The target is ribosomal RNA large subunit methyltransferase H from Bacteroidota.

Target sequence: MNIRLVCVGKTSAAYLQAGIALYAERLRRYSKFSLVELETPGAWSRLPPGELLRREGELLLKHSPRGEFVYRFDERGQSITSPGLARLIENHGLRGESSLAFLIGGAYGFSEEVKAECPHSLSLSQLTFNHQMVRLIAIEQIYRAFTIIRGEPYHHG

Starting minibinder sequence: NKKEEIREILEKIAKLLSNEEFTNEERFMDIAILILFALAGAAAEEGNEELAEEIEEKLKEVEKYYESGERDPMNKLLLAIIDALLEFAR

Backbone model:
């Protein structure tokens, strides 16, 4: 099963890049994993929040291929534990699904269009960290889910 | 400003540690430890490898307290780690 983590914009902090690369490499041992950092025009940094959200939403939906099951990571989404995420991923694999995507929005979250088109949302925790930190958290939690699925020592719970 | 961003992250973790509802949540502790490891890496990248090694050793001890359920020494150690990184980020 293919796993895609789809983000708006490149990760800019070096310490986040290093951590994300580490967990991406570990994840590729379990699945075909892709981190997709969607390129955004530099001019978007000057847009009002509402227009930025709309443009980010169009970009996310353009890169959401048909037939892929999609979850949004959203602080207001359905709360899920680490074992819960593991079961979710395992169940999609047992149903024979070929691809699963997780979306991370920009600094202002997701547009209403994205919420309507991708209605399944998950909350990894009550987090108020910036949207790039969420990338490191998400990739580590997906890796943790695979260690739980495989019964490997990593998760303490 | 990189140092200001780091300081805001650290202050947020410290504030959340004072809220028992969040510190009892398994996922929060995993996330806090992950972020503190990443920030120790930032110290190493700026040439303070001695601080980074000290913090990483303390985080391994935090994980032991977390597994054993010893919340008070875990929280004290986490706050000490945060204070050390705040001094670095000044």
């Amino acid at each position: 099963m293919n796993i895609r983590l789809v983000c708006v914009g490149k990760t800019s902090a070096a310490y986040l890049q290093a951590g994300i690369a580490l967990y991406a490499e570990r994840l590729r041992r379990y699945s075909k994993f892709s981190l997709v950092e969607l390129e955004t025009p530099g001019a978007w940094s000057r847009l009002p929040p509402g227009e930025l959200l709309r443009r980010e939403g169009e970009l996310l939906l353009k890169h959401s291929p048909r037939g892929e099951f999609v979850y949004r990571f959203d602080e207001r989404g359905q709360s899920i534990t680490s074992p819960g995420l593991a079961r979710l991923i395992e169940n999609h694999g047992l149903r024979g699904e070929s691809s699963l995507a997780f979306l991370i929005g920009g600094a202002y979250g997701f547009s209403e269009e994205v919420k309507a088109e991708c209605p399944h949302s998950l909350s990894l925790s009550q987090l108020t960290f910036n949207h790039q930190m969420v990338r490191l958290i998400a990739i580590e939690q997906i890796y943790r889910a695979f260690t739980i699925i495989r019964g490997e020592p990593y998760h303490h719970g | 400003n990189k140092k200001e961003e780091i300081r805001e992250i650290l202050e947020k973790i410290a504030k959340l540690l004072s809220n028992e509802e969040f510190t009892n949540e398994e996922r929060f502790m995993d996330i806090a430890i992950l972020i503190l490891f990443a920030l120790a890496g930032a110290a190493a990248e700026e040439g303070n490898e001695e601080l980074a090694e000290e913090i990483e050793e303390k985080l391994k001890e935090v994980e032991k307290y977390y597994e054993s359920g010893e919340r008070d020494p875990m929280n004290k150690l986490l706050l000490a780690i945060i204070d050390a990184l705040l001094e670095f980020a000044r």

All structures and binding effects described here come from computation, and none has been measured.

The first variant combines F22N, E25H, I31H and E45W, and it underperforms the starting design in silico. The binder can no longer be placed reliably, so only the old contacts offer clues. Its Ile31 lies against target Phe129 and Ile137 and its Phe22 against target Gln126, while its Glu25 and Glu45 only graze the surface. A polar histidine may suit that hydrophobic patch poorly, but no single mutation can be blamed. The starting design remains the incumbent.

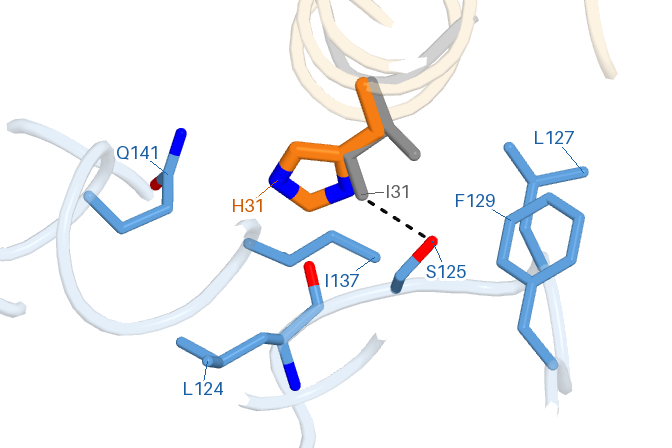
I31H is shown near target Leu127, Phe129 and Ile137, with the old side chain in gray, the new one in orange and target residues in blue. Only one of the repeated predictions is pictured each time, with dashes for its possible hydrogen bonds; the description keeps to bonds found in a majority of the models.

K2D is predicted to strengthen binding and is carried forward. Lys2, at the start of binder helix 1, has no lasting partner, whereas aspartate hydrogen-bonds to the backbone of target Ala14. Binder Glu5 and Ile9 also gain contacts with target Tyr15. A short carboxylate is a good acceptor for a backbone amide, and this bond may settle the end of the helix against the target.

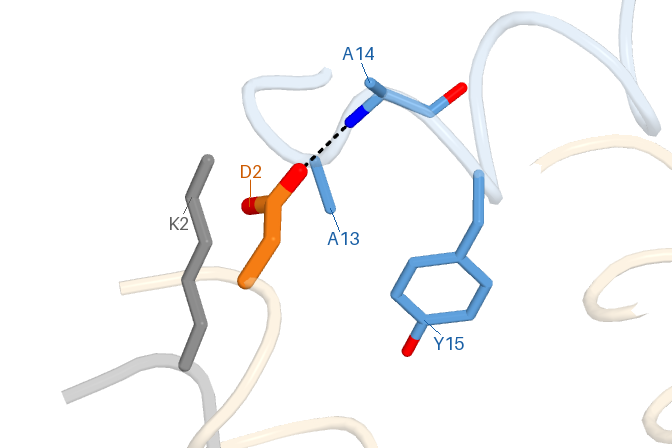
K2D is shown beside target Ala13, Ala14 and Tyr15.

With R27K, D30S, I35V and Y66F together, predicted affinity falls steeply, and the incumbent stays. In the incumbent, binder Arg27 hydrogen-bonds to target Ser82 and Gln141 and to the backbone of Ile80 and Leu124. Binder Asp30 forms a salt bridge with target Arg144, binder Ile35 meets target Phe129 and Met133, and binder Tyr66 meets target His156. The variant yields no trustworthy bound structure. Lysine has fewer hydrogen-bond donors than arginine and serine cannot form a salt bridge, so lost polar contacts are a plausible cause, though the four effects cannot be separated.

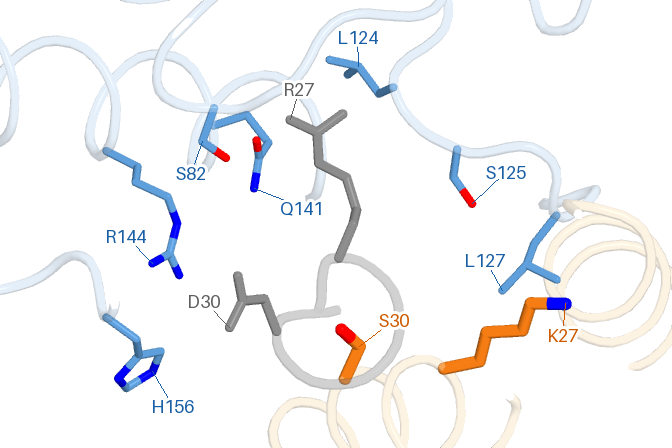
R27K and D30S are overlaid on the earlier design's pose, near target Ser82, Leu124, Gln141 and Arg144.

The modelled interaction gets stronger with D30E, and this variant becomes the incumbent. From binder helix 3, glutamate keeps the contact and salt bridge that aspartate makes with target Arg144 and adds a hydrogen bond to target Gln141. The extra methylene probably supplies the reach to engage both. The gain comes even though binder Phe37 lets go of target Leu22, and binder Tyr66 of target His156.

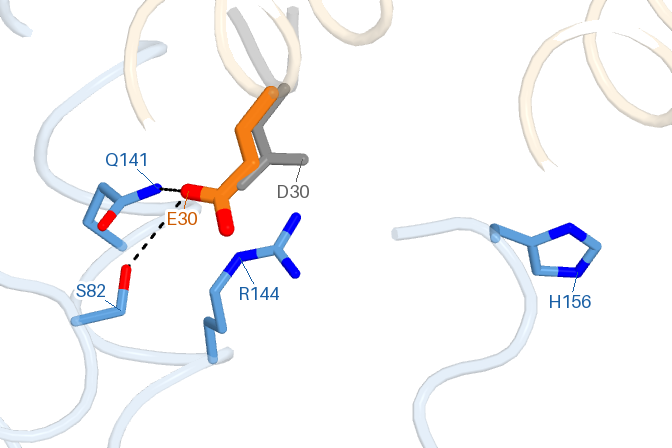
D30E is shown with target Ser82, Gln141 and Arg144.

L34T, one turn further along helix 3, outperforms the incumbent in silico and is kept. Leucine rests against target Tyr23, Leu136, Ile137 and Glu140, and threonine retains all of these except Ile137. The contacts alone do not explain the gain, although a smaller side chain with a hydroxyl may be better suited to lying beside a charged glutamate.

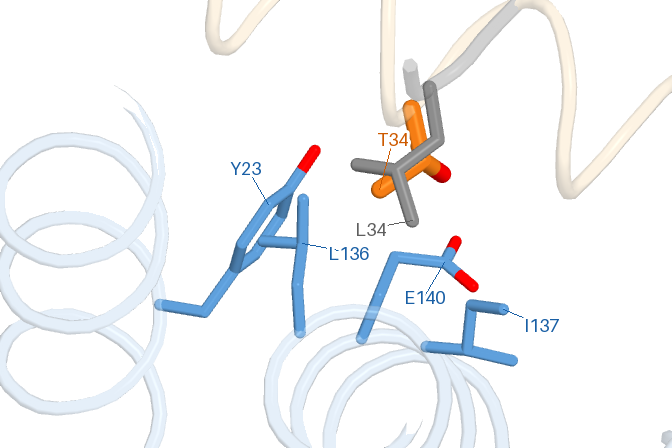
L34T is shown among target Tyr23, Leu136, Ile137 and Glu140.

F28A leaves predicted affinity about where it was and is not adopted. The binder's phenylalanine, in helix 3, leans on target Leu127, which alanine scarcely reaches. Other contacts shift both ways: binder Arg27 gains a hydrogen bond to target Ser82, for example, while binder Ile6 loses target Tyr15. Either the ring contributes little or these shifts offset its removal.

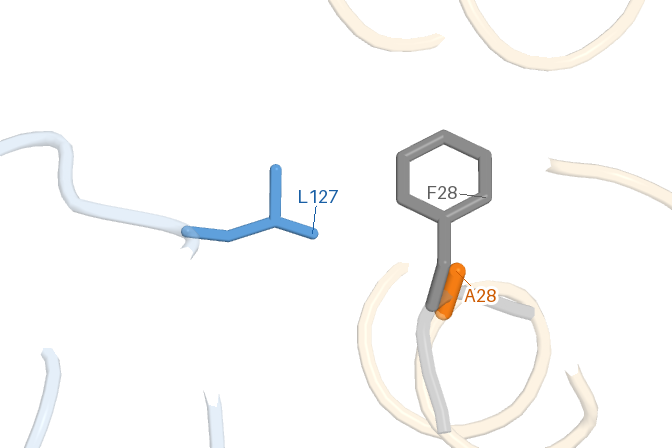
F28A is shown next to target Leu127.

K12I is predicted to weaken binding, so lysine stays. From binder helix 1, Lys12 hydrogen-bonds to the backbone of target Thr128 and lies along target Phe129. Isoleucine holds on to neither, and binder Ile35 also loses touch with target Phe129. The site appears to favor a long, flexible side chain that can bring a donor to a backbone carbonyl.

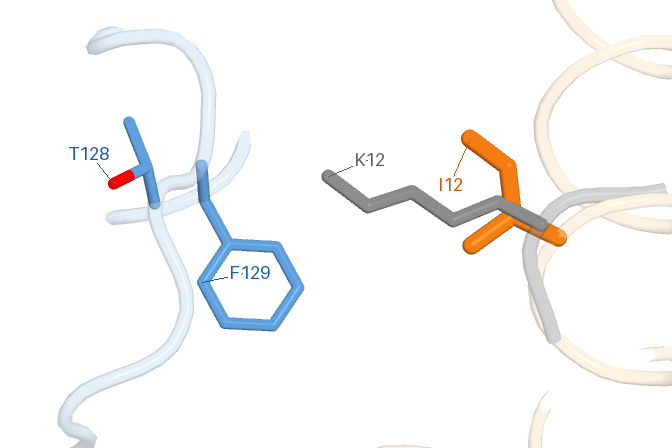
K12I is shown with target Thr128 and Phe129.

When E5D and E56K are made together, predicted affinity rises, and both pass into the incumbent. In binder helix 1, Asp5 still touches target Tyr15 but lacks glutamate's hydrogen bond to it. Binder position 56, in helix 4, has no persistent target contact before or after. Among other shifts, binder Asp2 comes against target Tyr15, and binder Arg27 gains contact with target Thr81 and a hydrogen bond to target Ser82. The benefit may come from a change in how the binder sits, and it cannot be assigned to either mutation.

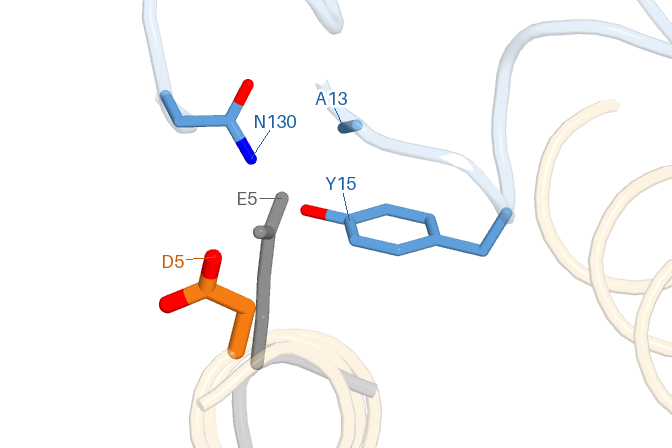
E5D is shown near target Ala13, Tyr15 and Asn130.

A variant carrying I33M, F37N, G41L and E46A, all in helix 3, outperforms the incumbent in silico and replaces it. Binder Leu41 reaches target Ala18 and Leu22, where glycine offers no side chain. In contrast, binder Met33 gives up isoleucine's contact with target His156. Binder Asn37 only brushes target Leu22 and Tyr23, whereas phenylalanine engages Leu22, His156 and Gly157. Binder position 46 stays out of the interface. The new hydrophobic contact is an attractive explanation, but G41L is not tested alone.

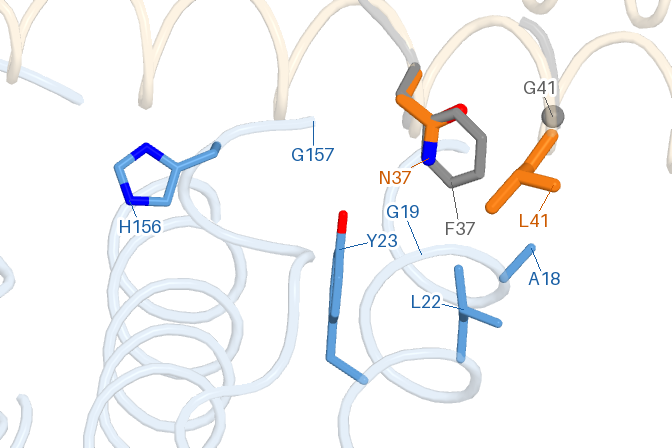
F37N and G41L are shown with target Ala18, Leu22, Tyr23 and His156.

The reversal E30D makes the modelled interaction weaker and is dropped. In this incumbent, binder Glu30 hydrogen-bonds to target Ser82 and Gln141 while touching Arg144. Aspartate forms a salt bridge with that arginine but loses both hydrogen bonds, and binder Asp2 and Asp5 slip away from target Tyr15. Together with D30E, this suggests that reaching the neutral polar partners matters more than the salt bridge alone.

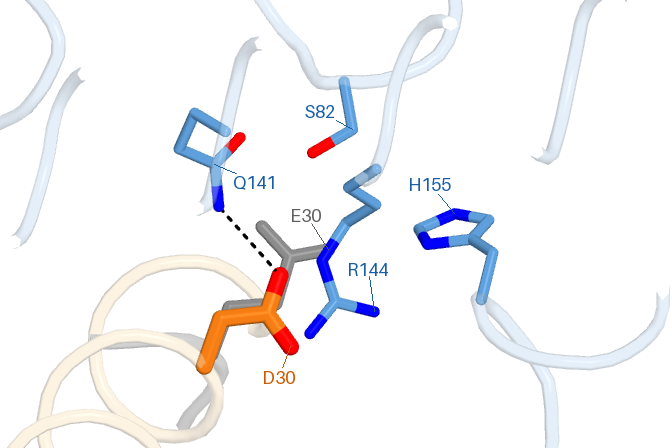
E30D is shown beside target Ser82, Gln141 and Arg144.

With I31E, predicted affinity decreases sharply, and isoleucine is retained. Binder Ile31, in helix 3, sits against target Phe129 and Ile137. Glutamate still touches Ile137 and finds a hydrogen bond to target Ser125, but it loses the phenylalanine. Burying a charge in this hydrophobic patch probably costs far more than the new bond repays, a reading consistent with the earlier variant containing I31H.

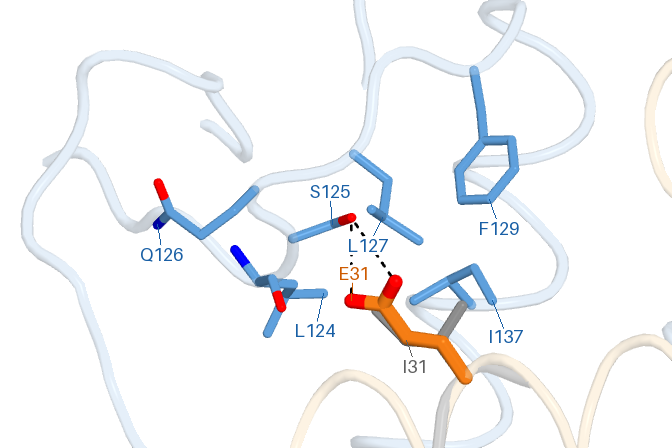
I31E is shown among target Ser125, Phe129 and Ile137.

F22Y performs about as well as the incumbent in silico and is not taken up. Phe22, in binder helix 2, touches target Leu127, while tyrosine makes no sustained contact. As with F28A, giving up one contact with this target leucine seems to cost little.

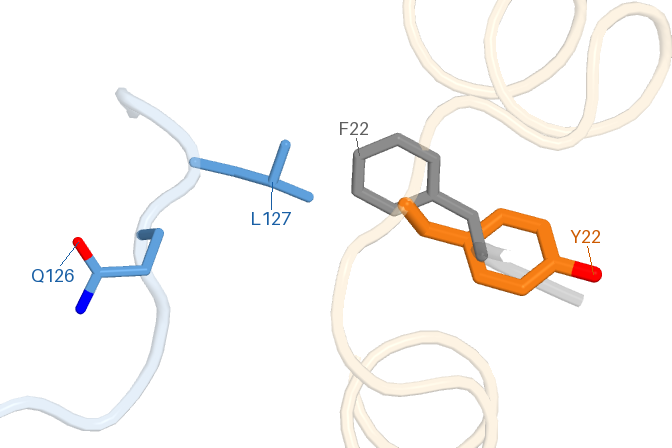
F22Y is shown near target Gln126 and Leu127.

K3R has no appreciable effect on predicted binding, so the incumbent stands. Neither side chain engages the target from this position in binder helix 1, and the swap preserves the positive charge.

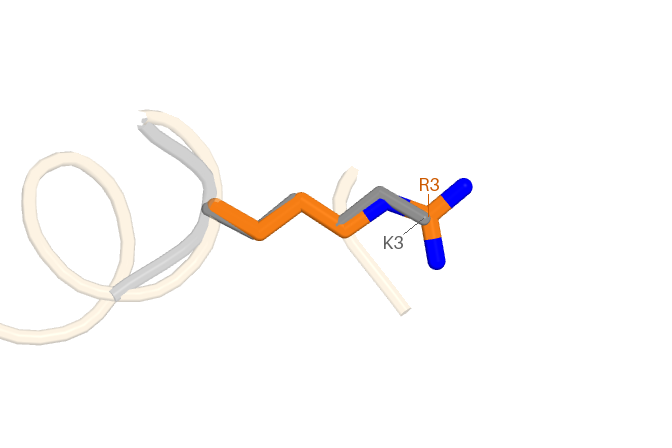
K3R is shown with no target residue close enough to draw.

After A42F, the modelled interaction is about as strong as before, and alanine stays. Binder Ala42, in helix 3, already touches target Tyr15, and phenylalanine extends the contact to target Ala14. Binder Asp5 and Lys12 also gain hydrogen bonds, to target Tyr15 and Thr128 respectively. There seems to be room for a ring, but the contacts do not explain why these additions bring no benefit.

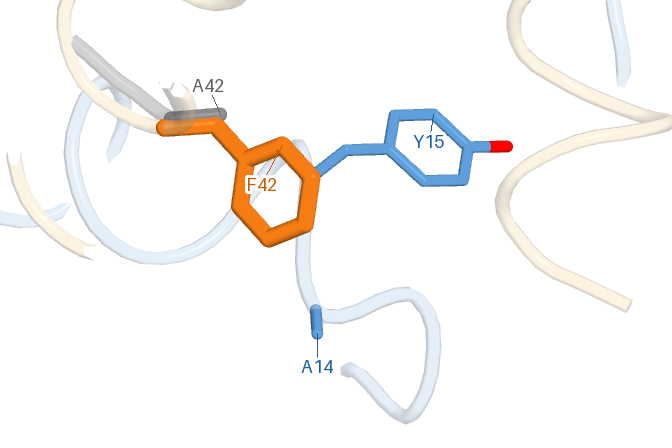
A42F is shown beside target Ala14 and Tyr15.

R27I is predicted to weaken binding greatly and is rejected. From binder helix 3, Arg27 hydrogen-bonds to target Gln141 and the backbone of Ile80 and Leu124, and it lies against Thr81, Leu124 and Gln141. Isoleucine only skims target Leu124 and Ser125, and binder Asp2 and Asp5 lose target Tyr15 as well. A short hydrocarbon side chain cannot replace the reach and donors of a guanidinium group. This arginine likely anchors the binder, which also fits the steep fall of the variant containing R27K.

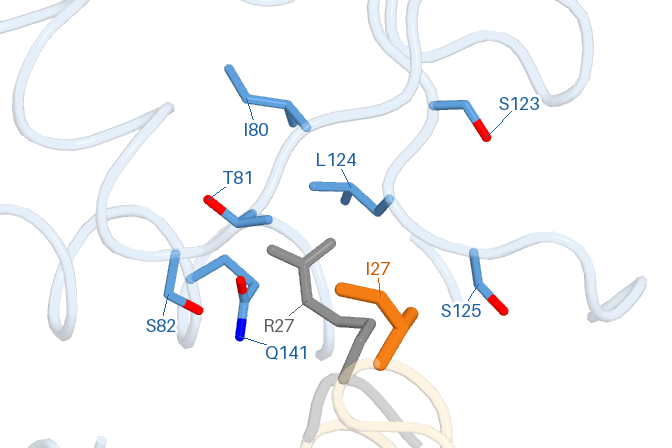
R27I is shown with target Ile80, Thr81, Leu124 and Gln141.

E63W leaves predicted affinity essentially unchanged and is not carried forward. Glu63, in binder helix 4, makes only glancing contact with target Tyr154 and His156, while tryptophan rests against His156. That histidine is near the end of the target chain, where extra contact may be worth little.

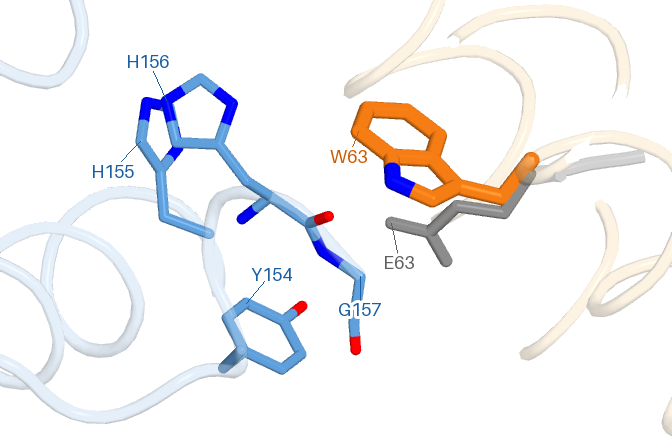
E63W is shown near target Tyr154, His155 and His156.

The best design overall carries K2D, E5D, D30E, I33M, L34T, F37N, G41L, E46A and E56K. It far outperforms the starting design in silico, and its interface is predicted with confidence.

Final minibinder sequence: NDKEDIREILEKIAKLLSNEEFTNEERFMEIAMTILNALALAAAEAGNEELAEEIKEKLKEVEKYYESGERDPMNKLLLAIIDALLEFAR

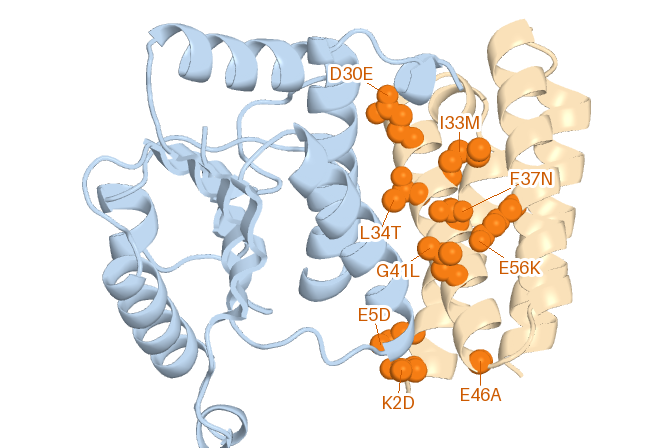
The final complex is shown with the target in pale blue, the binder in pale orange and the side chains that differ from the start as orange spheres.

Against this target, the predictions favor a binder whose helix 3 pairs long polar side chains with a hydrophobic face. Binder position 27 calls for arginine, which bonds to target Gln141 and the backbone of Ile80 and Leu124. Binder position 30 does better with glutamate than aspartate, reaching target Ser82 and Gln141 beside Arg144. Binder position 31 should stay hydrophobic against target Phe129 and Ile137. At binder position 34, threonine is preferred to leucine, and in the final model it hydrogen-bonds to target Glu140. Binder Ile35, Leu39 and Leu41 continue the nonpolar face over target Met133, Tyr15 and Leu22, though their individual worth is untested. On helix 1, the predictions favor Asp2 and Lys12, which bond to the target backbone at Ala14 and Thr128.

The changes to avoid in the binder are a charge at position 31, a shorter acid at position 30, and a branched hydrocarbon in place of Arg27 or Lys12. Adding aromatic bulk at binder position 42 or 63 is tolerated but brings no predicted gain.